The binder covers a surface of a Bacillus YopX protein domain-containing protein where strands present a patch of hydrophobic side chains, bordered by a charged helical segment and a polar loop. It is a 64-residue minibinder that faces this surface mainly with three strands of its own. All structures and binding effects described here come from computation, and none was measured in the laboratory.

Target sequence: MNTAYRVWDGEQMHYWDDPGMSLEIIGTHWFLRHMDSKGHKNLIAESHEEGTALMWGTGIRLPGQLIDPEKCIYAPGKMIYESDLILRFDYNPDVYMKDKFIGEVKMIEGSWCVVNDKEEISVLLFSETAEDALLGNIHENVTEKEGAQ

Starting binder sequence: SLEIMTEEEYEEFIDRYEDKGKDVELIFRAPMFDDDGNPFNVYLFDVYDADGNYVYQDVVFVAA

Co-folded model of the target and the binder:
């Protein structure tokens, strides 16, 4: 049993299942290291560095993709992580059609939620009626306000 | 049912806001792919009224 995680080091994203990843948690601090082929652990990032972030996996996955229709074999969907950016389509009873918004995945009061603070939306990540697309995350998705392409 | 506009149509769409005295700020753009693997972009933008007050945020889809 392992809790999935990823770490943004300010430049790159590192996942718990990348080769040689080692996460150490000491009290309120964390340290991410990579173990090289000689057995040396080299520091990649730690909690006190500016611009770093540790993000937990939610355990919730996007729907799997069908890879062999004759045998009904599915590839597993991507796991959704903290700070992911989600495009959500969900039923809106006011207009009897799906509404859409983009939100960030956050833990709110013990539940994983999709949150858009400007629109004052906070909904549970798990939903039987929503359709979600993963757009990226708050660390890797950078667009200049002027001249966005 | 996704309606994907051209970049030119997006510019005209934004111009209509500006013609009404509103201001549009593009916040975020991300690629998406249709079922055939063709890319398009998701645009997230804020709309402000003539007094500079936030009105709403919207999402549109624009051809790559």
């Amino acid at each position: 049993m392992n809790t999935a995680y990823r770490v943004w080091d300010g430049e790159q994203m590192h996942y718990w299942d990348d080769p040689g990843m080692s996460l150490e948690i000491i009290g309120t601090h964390w340290f991410l290291r990579h173990m090289d082929s000689k057995g040396h652990k080299n520091l990649i990032a730690e909690s006190h560095e500016e611009g770093t972030a540790l993000m937990w996996g939610t355990g919730i996955r996007l729907p799997g993709q069908l890879i062999d229709p004759e045998k009904c074999i599915y590839a597993p969907g991507k796991m959704i992580y903290e700070s992911d950016l989600i495009l959500r389509f969900d039923y809106n009873p006011d207009v009897y059609m799906k509404d859409k918004f983009i939100g960030e995945v956050k833990m709110i009061e013990g539940s994983w939620c999709v949150v858009n603070d400007k629109e004052e939306i906070s909904v549970l990540l798990f939903s039987e009626t929503a359709e979600d697309a993963l757009l990226g995350n708050i660390h890797e998705n950078v667009t200049e306000k002027e001249g966005a392409q | 049912s996704l309606e994907i506009m051209t970049e030119e149509e997006y510019e005209e769409f934004i111009d209509r806001y500006e013609d009404k005295g509103k201001d549009v700020e593009l916040i975020f753009r991300a690629p998406m792919f249709d079922d055939d693997g063709n890319p398009f972009n998701v645009y997230l933008f804020d709309v402000y009224d003539a007094d500079g007050n936030y009105v709403y945020q919207d999402v549109v889809f624009v051809a790559a």

The target's patch comprises Leu85, Leu87, Phe89, Ile102 and Leu135, with Lys100 alongside. Its Lys118 and Glu119 lie in the helical segment, and the loop includes Asn141 through Glu146. Every substitution below is in the binder.

## Trial 1: position 44

Leu44 to Phe, in the second strand, is predicted to be harmful. Both side chains rest against the target's Ile102, but with Phe, binder Asp46 no longer lies against target Lys118, nor binder Val59 against target Lys100, while binder Gln57 gains contact with Lys118. The larger ring may disturb the fit of its neighbours. Leu44 stays.

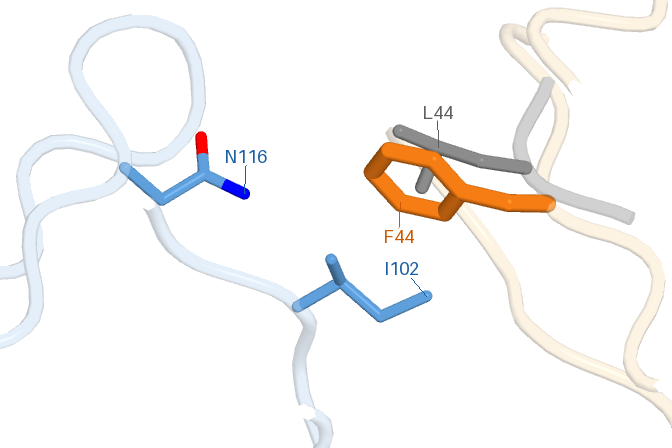
Leu44 to Phe near target Ile102 and Asn116, with the old side chain in gray, the new one in orange and target residues in blue. These views use one predicted model apiece and draw its polar contacts as dashes; some don't hold up in repeat predictions, and the text doesn't count them.

## Trial 2: positions 20, 32 and 47

With Lys20 to Gln, Met32 to Gln and Val47 to Ile, the design ranks about level with the start. Positions 20, in the helix, and 47, in the second strand, have no lasting contact with the target. In the first strand, Met32 lies against target Leu87, Ala133 and Leu135, whereas Gln keeps Leu135 and hydrogen-bonds to the backbone of Leu134. None of the substitutions is kept.

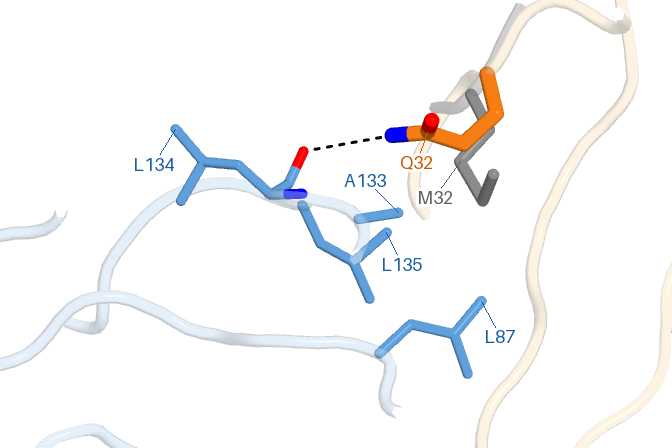
Met32 to Gln beside target Leu87, Ala133, Leu134 and Leu135.

## Trial 3: position 32

On its own, Met32 to Gln is predicted to be harmless, though no help. The hydrogen bond to the target's Leu134 backbone again replaces contact with Leu87 and Ala133, and binder Asp46 sits less closely against target Lys118. The polar bond seems roughly to repay the lost hydrophobic contact. The starting design remains the best so far.

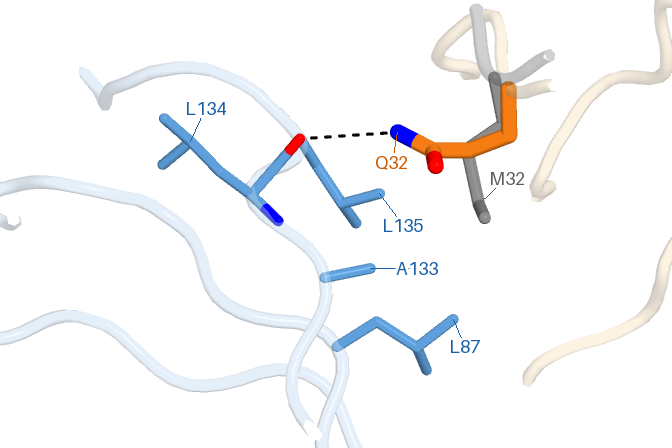
Met32 to Gln with target Leu87, Ala133, Leu134 and Leu135.

## Trial 4: positions 46, 57 and 59

Asp46 to Glu, Gln57 to Lys and Val59 to Ile together rank far worse, and the variant cannot be placed reliably on the target. Originally, Asp46 forms a salt bridge with target Lys118. In the third strand, Gln57 hydrogen-bonds to target Asn116 and Glu119, and Val59 touches Lys100 and Ile102. Longer side chains, and a positive charge near Lys118, could upset this arrangement, but their effects cannot be separated. All are discarded.

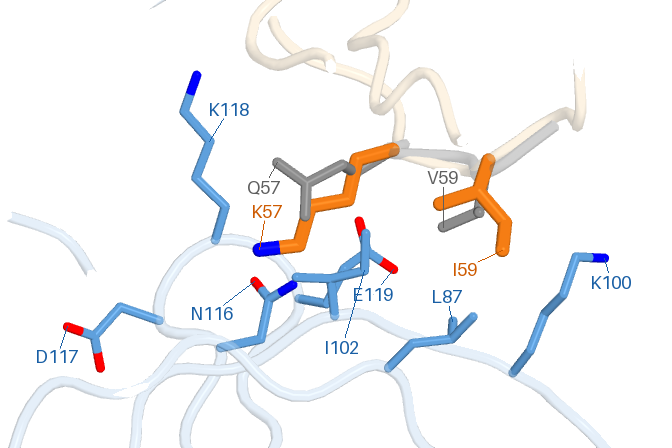
Val59 to Ile and Gln57 to Lys, with the variant laid onto the earlier design's pose, near target Lys100, Ile102, Asn116, Lys118 and Glu119.

## Trial 5: positions 43, 44 and 54

Predicted affinity is much lower with Tyr43 to Ile, Leu44 to Ile and Tyr54 to Val, and the binder's placement becomes uncertain. Tyr43, in the second strand, has no persistent target contact, but Leu44 meets target Ile102, and Tyr54, in a loop, lies along Lys118 and hydrogen-bonds to Glu119. Val lacks the reach and the hydroxyl of Tyr, which is one possible cause among several. The set is dropped.

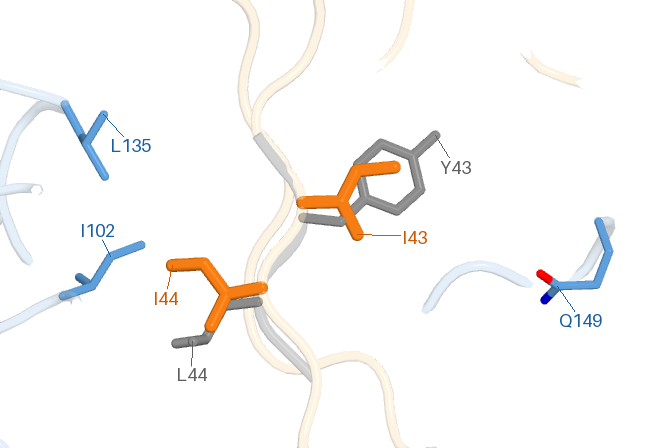
Leu44 to Ile and Tyr43 to Ile near target Ile102, Leu135 and Gln149.

## Trial 6: positions 28, 32 and 40

The combination of Phe28 to Leu, Met32 to Gln and Phe40 to Tyr ranks higher. In the first strand, Leu28 keeps the contacts of Phe with target Leu85, Ile102 and Asn141 but gives up Leu135. Gln32 again bonds to the target's Leu134 backbone, and position 40, in the second strand, makes no regular contact with either side chain. Since Gln32 alone is neutral, the gain may come from Leu28, Tyr40 or the combination. This becomes the best design so far.

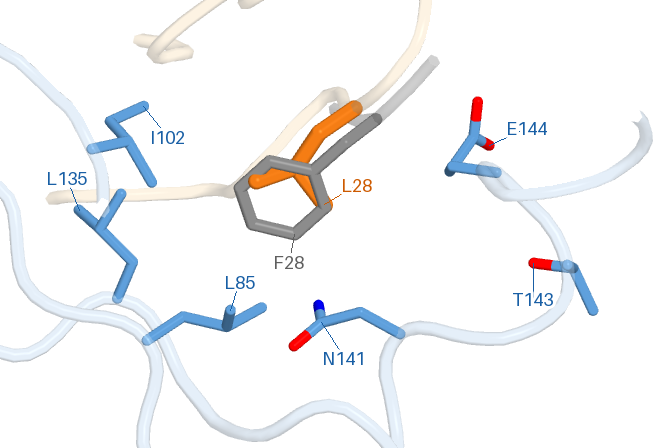
Phe28 to Leu among target Leu85, Ile102, Leu135 and Asn141.

## Trial 7: position 58

Asp58 to Ser leaves predicted affinity essentially unchanged. Neither side chain at this third-strand position engages the target consistently, so the negative charge appears dispensable. Asp58 is retained.

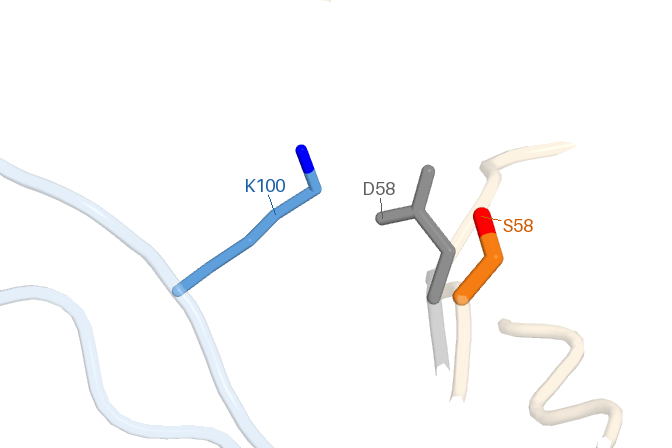
Asp58 to Ser near target Lys100.

## Trial 8: positions 28, 44 and 48

A variant with Leu28 to Ala, Leu44 to Met and Tyr48 to Phe is far inferior by the score. Ala28 loses target Leu85, Ile102 and Asn141 and only grazes Thr143. Met44 still reaches Ile102, while Phe48, in the second strand, lacks the hydroxyl of Tyr and loses the hydrogen bond to target Lys118. Both the lost hydrophobic cover and the lost bond could contribute. None is carried forward.

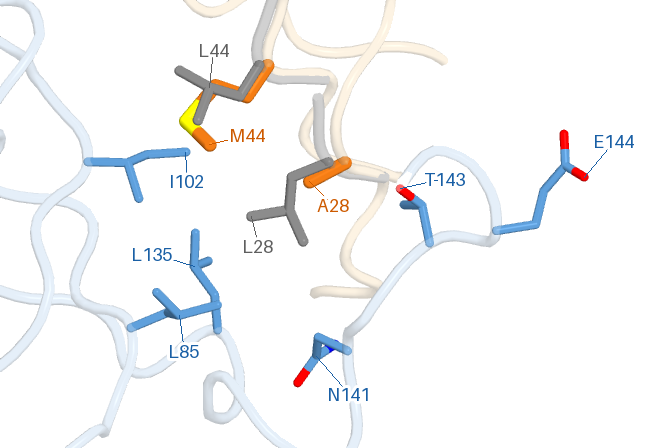
Leu28 to Ala and Leu44 to Met near target Leu85, Ile102, Asn141 and Thr143.

## Trial 9: positions 28, 29 and 59

Leu28 to Tyr, Arg29 to Lys and Val59 to Asp are together predicted to be very harmful, and no dependable complex emerges. Arg29 only brushes target Glu144 beforehand, whereas Leu28 and Val59 both touch Ile102. Placing a hydroxyl and a carboxylate against that hydrophobic surface is probably costly, although neither is tested alone. The variant is set aside.

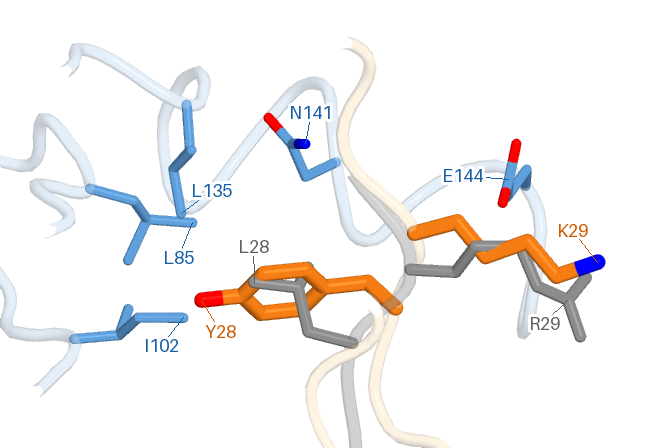
Leu28 to Tyr and Arg29 to Lys near target Leu85, Ile102, Asn141 and Glu144.

## Trial 10: positions 46, 48 and 61

The design ranks far lower with Asp46 to Asn, Tyr48 to Ile and Phe61 to His, and its position on the target is unresolved. Asn cannot make the salt bridge of Asp46 to target Lys118, nor Ile the hydrogen bond of Tyr48 to the same residue. His also puts a more polar ring where Phe61, in the third strand, covers target Leu87, Phe89 and Lys100. Any of these could matter, and none is adopted.

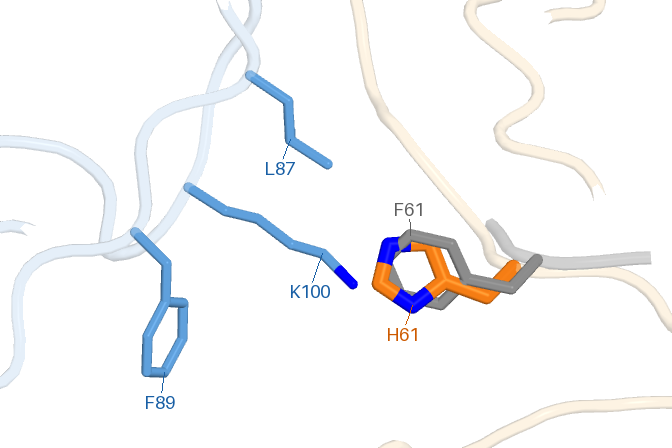
Phe61 to His beside target Leu87, Phe89 and Lys100.

## Trial 11: position 61

Phe61 to Asp alone makes predicted affinity much lower. The contacts with target Leu87, Phe89 and Lys100 disappear, and binder Leu28 shifts from target Ile102 to Leu135. A short, charged side chain apparently cannot replace a ring over this hydrophobic surface, even with a lysine nearby. Phe61 stays.

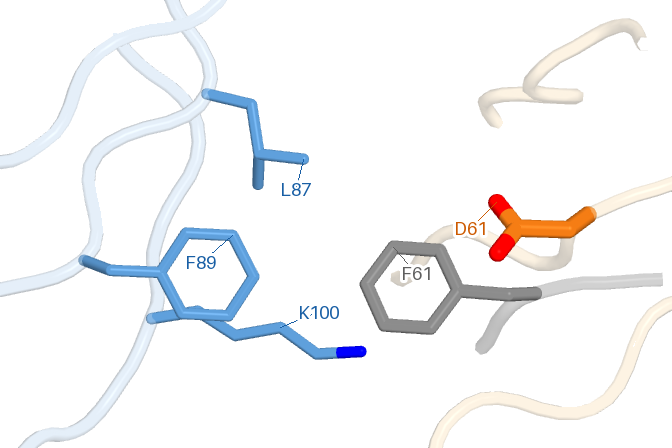
Phe61 to Asp with target Leu87, Phe89 and Lys100.

## Trial 12: position 45

Phe45 to Leu is predicted to be helpful. This second-strand position has no sustained target contact before or after, but binder Glu25, in the first strand, now lies against target Lys145 and forms a salt bridge with it. The effect is presumably indirect, perhaps a small adjustment in how the binder's strands sit. With Leu45, this is the best design so far.

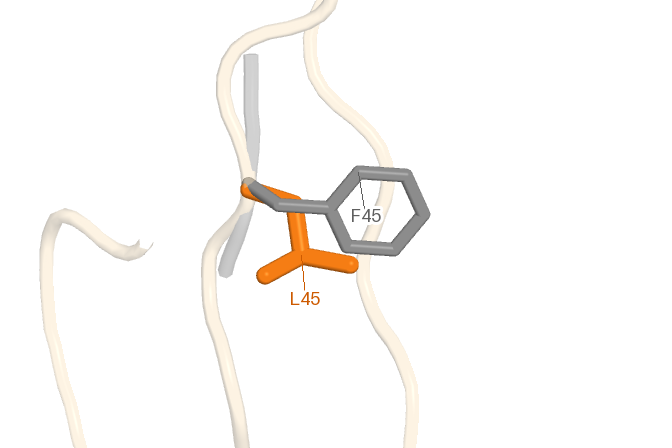
Phe45 to Leu, with no target residue near enough to be drawn.

## Trial 13: position 1

Ser1 to Asp ranks neither better nor worse. The binder's first residue has no stable target contact in either form. Binder Asp46 loses some contact with target Lys118, without evident cost. Ser1 remains.

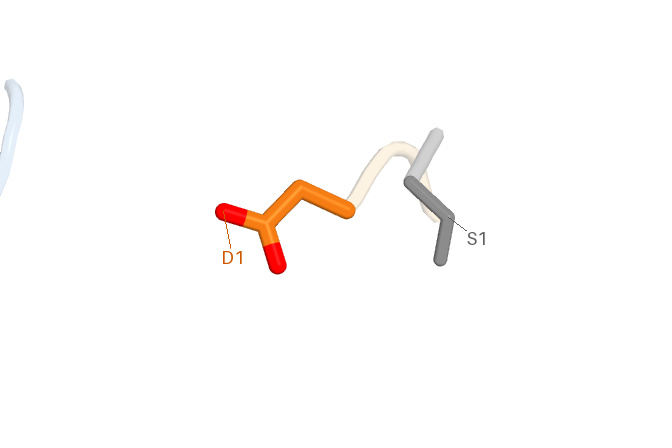
Ser1 to Asp, with no target residue within drawing range.

## Trial 14: positions 19, 33 and 58

Together, Asp19 to Ala, Phe33 to Leu and Asp58 to Glu are predicted to be harmless. They lie in the helix, first strand and third strand respectively, and none holds a contact with the target, which may explain the tolerance. Binder Asp46 again eases away from target Lys118. With nothing gained, they are not kept.

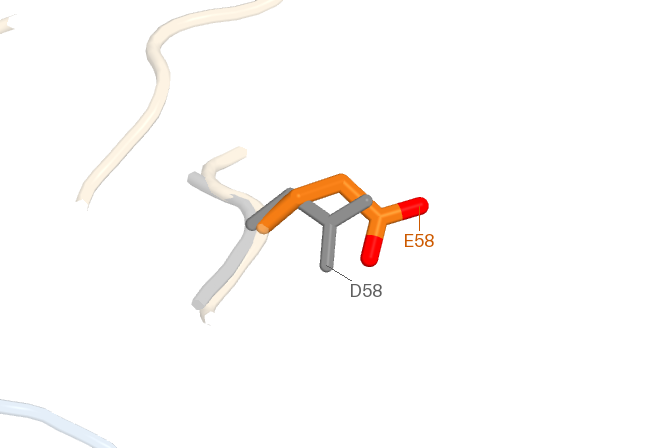
Asp58 to Glu, with no target residue close enough to show.

## Trial 15: position 56

Tyr56 to Lys is about equal by the score. Either side chain, in the third strand, only skims target Glu119, so the added positive charge yields no salt bridge. Binder Glu25 loses some contact with target Lys145. Tyr56 is retained.

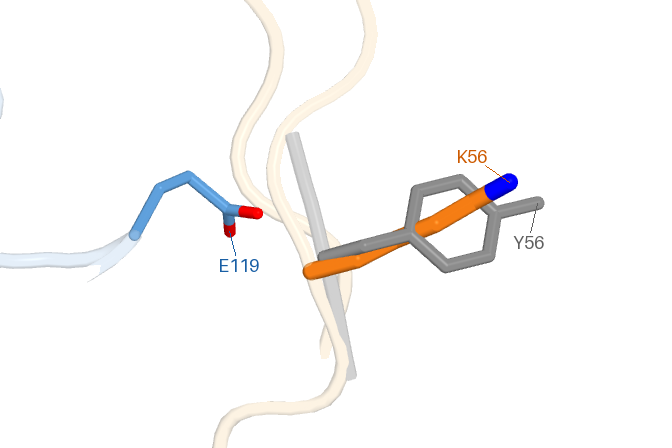
Tyr56 to Lys near target Glu119.

## Trial 16: positions 27, 47 and 56

Predicted affinity hardly moves with Ile27 to Val, Val47 to Ile and Tyr56 to Lys. In the first strand, the backbone hydrogen bond between Ile27 and target Thr143 fades to a light touch with Val. Position 47 still makes no lasting contact, and position 56 remains marginal to target Glu119. The best design so far is unchanged.

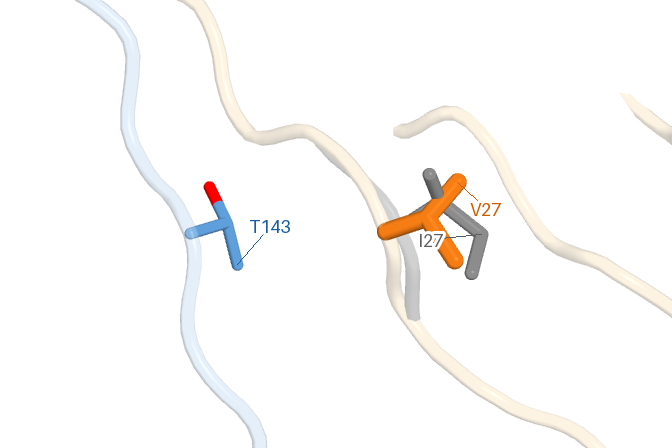
Ile27 to Val beside target Thr143.

## Trial 17: positions 25, 29 and 30

Glu25 to Met, Arg29 to Tyr and Ala30 to Thr, all in the first strand, rank much worse. Met25 gives up the salt bridge to target Lys145 and touches Gly147 instead. Tyr29 gains a backbone hydrogen bond with target Thr143 and rests against Thr143 and Lys145, while Thr30, like Ala, meets Leu135. Elsewhere, binder Leu28 loses target Leu85, and binder Gln32 loses its bond to Leu134. The new loop contacts may come at the expense of the strand's fit on the patch. The substitutions are rejected.

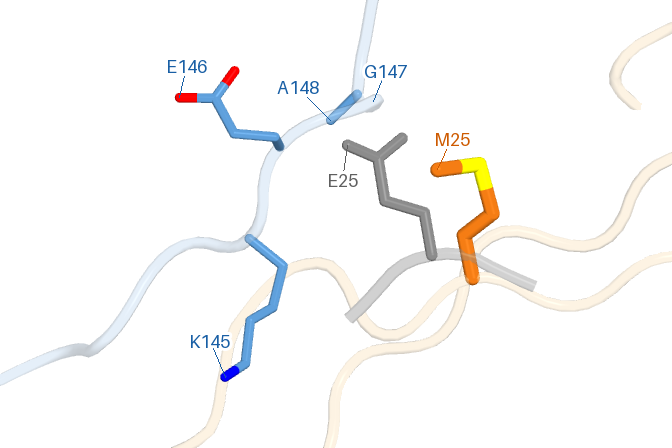
Glu25 to Met near target Lys145, Glu146, Gly147 and Ala148.

## Trial 18: position 27

By itself, Ile27 to Val ranks about the same. The backbone hydrogen bond to target Thr143 is lost, and binder Glu25 lies less closely against target Lys145, suggesting that these particular contacts contribute little. Ile27 stays.

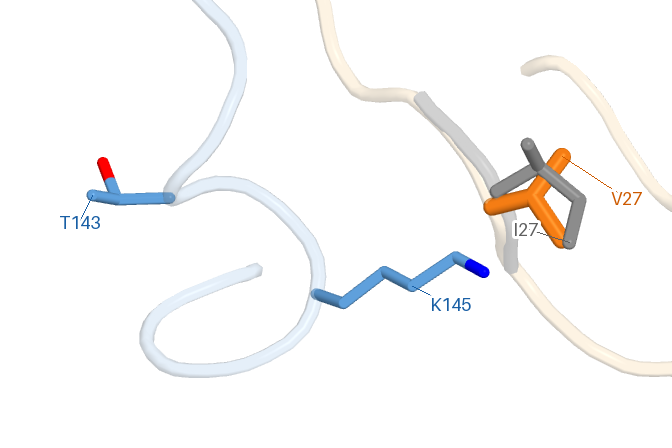
Ile27 to Val with target Thr143 and Lys145.

## The final design and what the predictions favor

The best design overall is that of trial 12, carrying Phe28 to Leu, Met32 to Gln, Phe40 to Tyr and Phe45 to Leu. It ranks far higher than the start, and its interface is predicted with confidence.

Final binder sequence: SLEIMTEEEYEEFIDRYEDKGKDVELILRAPQFDDDGNPYNVYLLDVYDADGNYVYQDVVFVAA

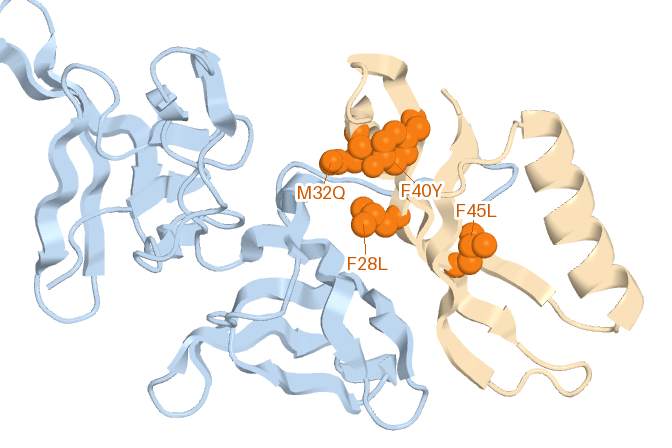
The final complex, with the target in pale blue, the binder in pale orange and the side chains that differ from the start as orange spheres.

The predictions favor hydrophobic side chains of suitable size over the target's patch. The clearest case is binder Phe61 on target Leu87, Phe89 and Lys100. Binder Leu28, Leu44 and Val59 surround target Ile102, while Ala30 and Val42 cover Leu135. Position 32 accepts either Met or a Gln that bonds to the target's Leu134 backbone.

Around the patch, the favored design uses polar partners: binder Asp46 and Tyr48 for target Lys118, Tyr54 and Gln57 for Glu119, and Glu25 for Lys145. Their individual worth is uncertain, because each is replaced only alongside other residues. Away from the interface, most tested changes are neutral, although Leu at position 45 is preferred to Phe.

The predictions argue most directly against Asp at position 61 and Phe at position 44. Less directly, they disfavor shrinking Leu28 to Ala, putting polar groups against target Ile102, and removing the binder's partners for target Lys118.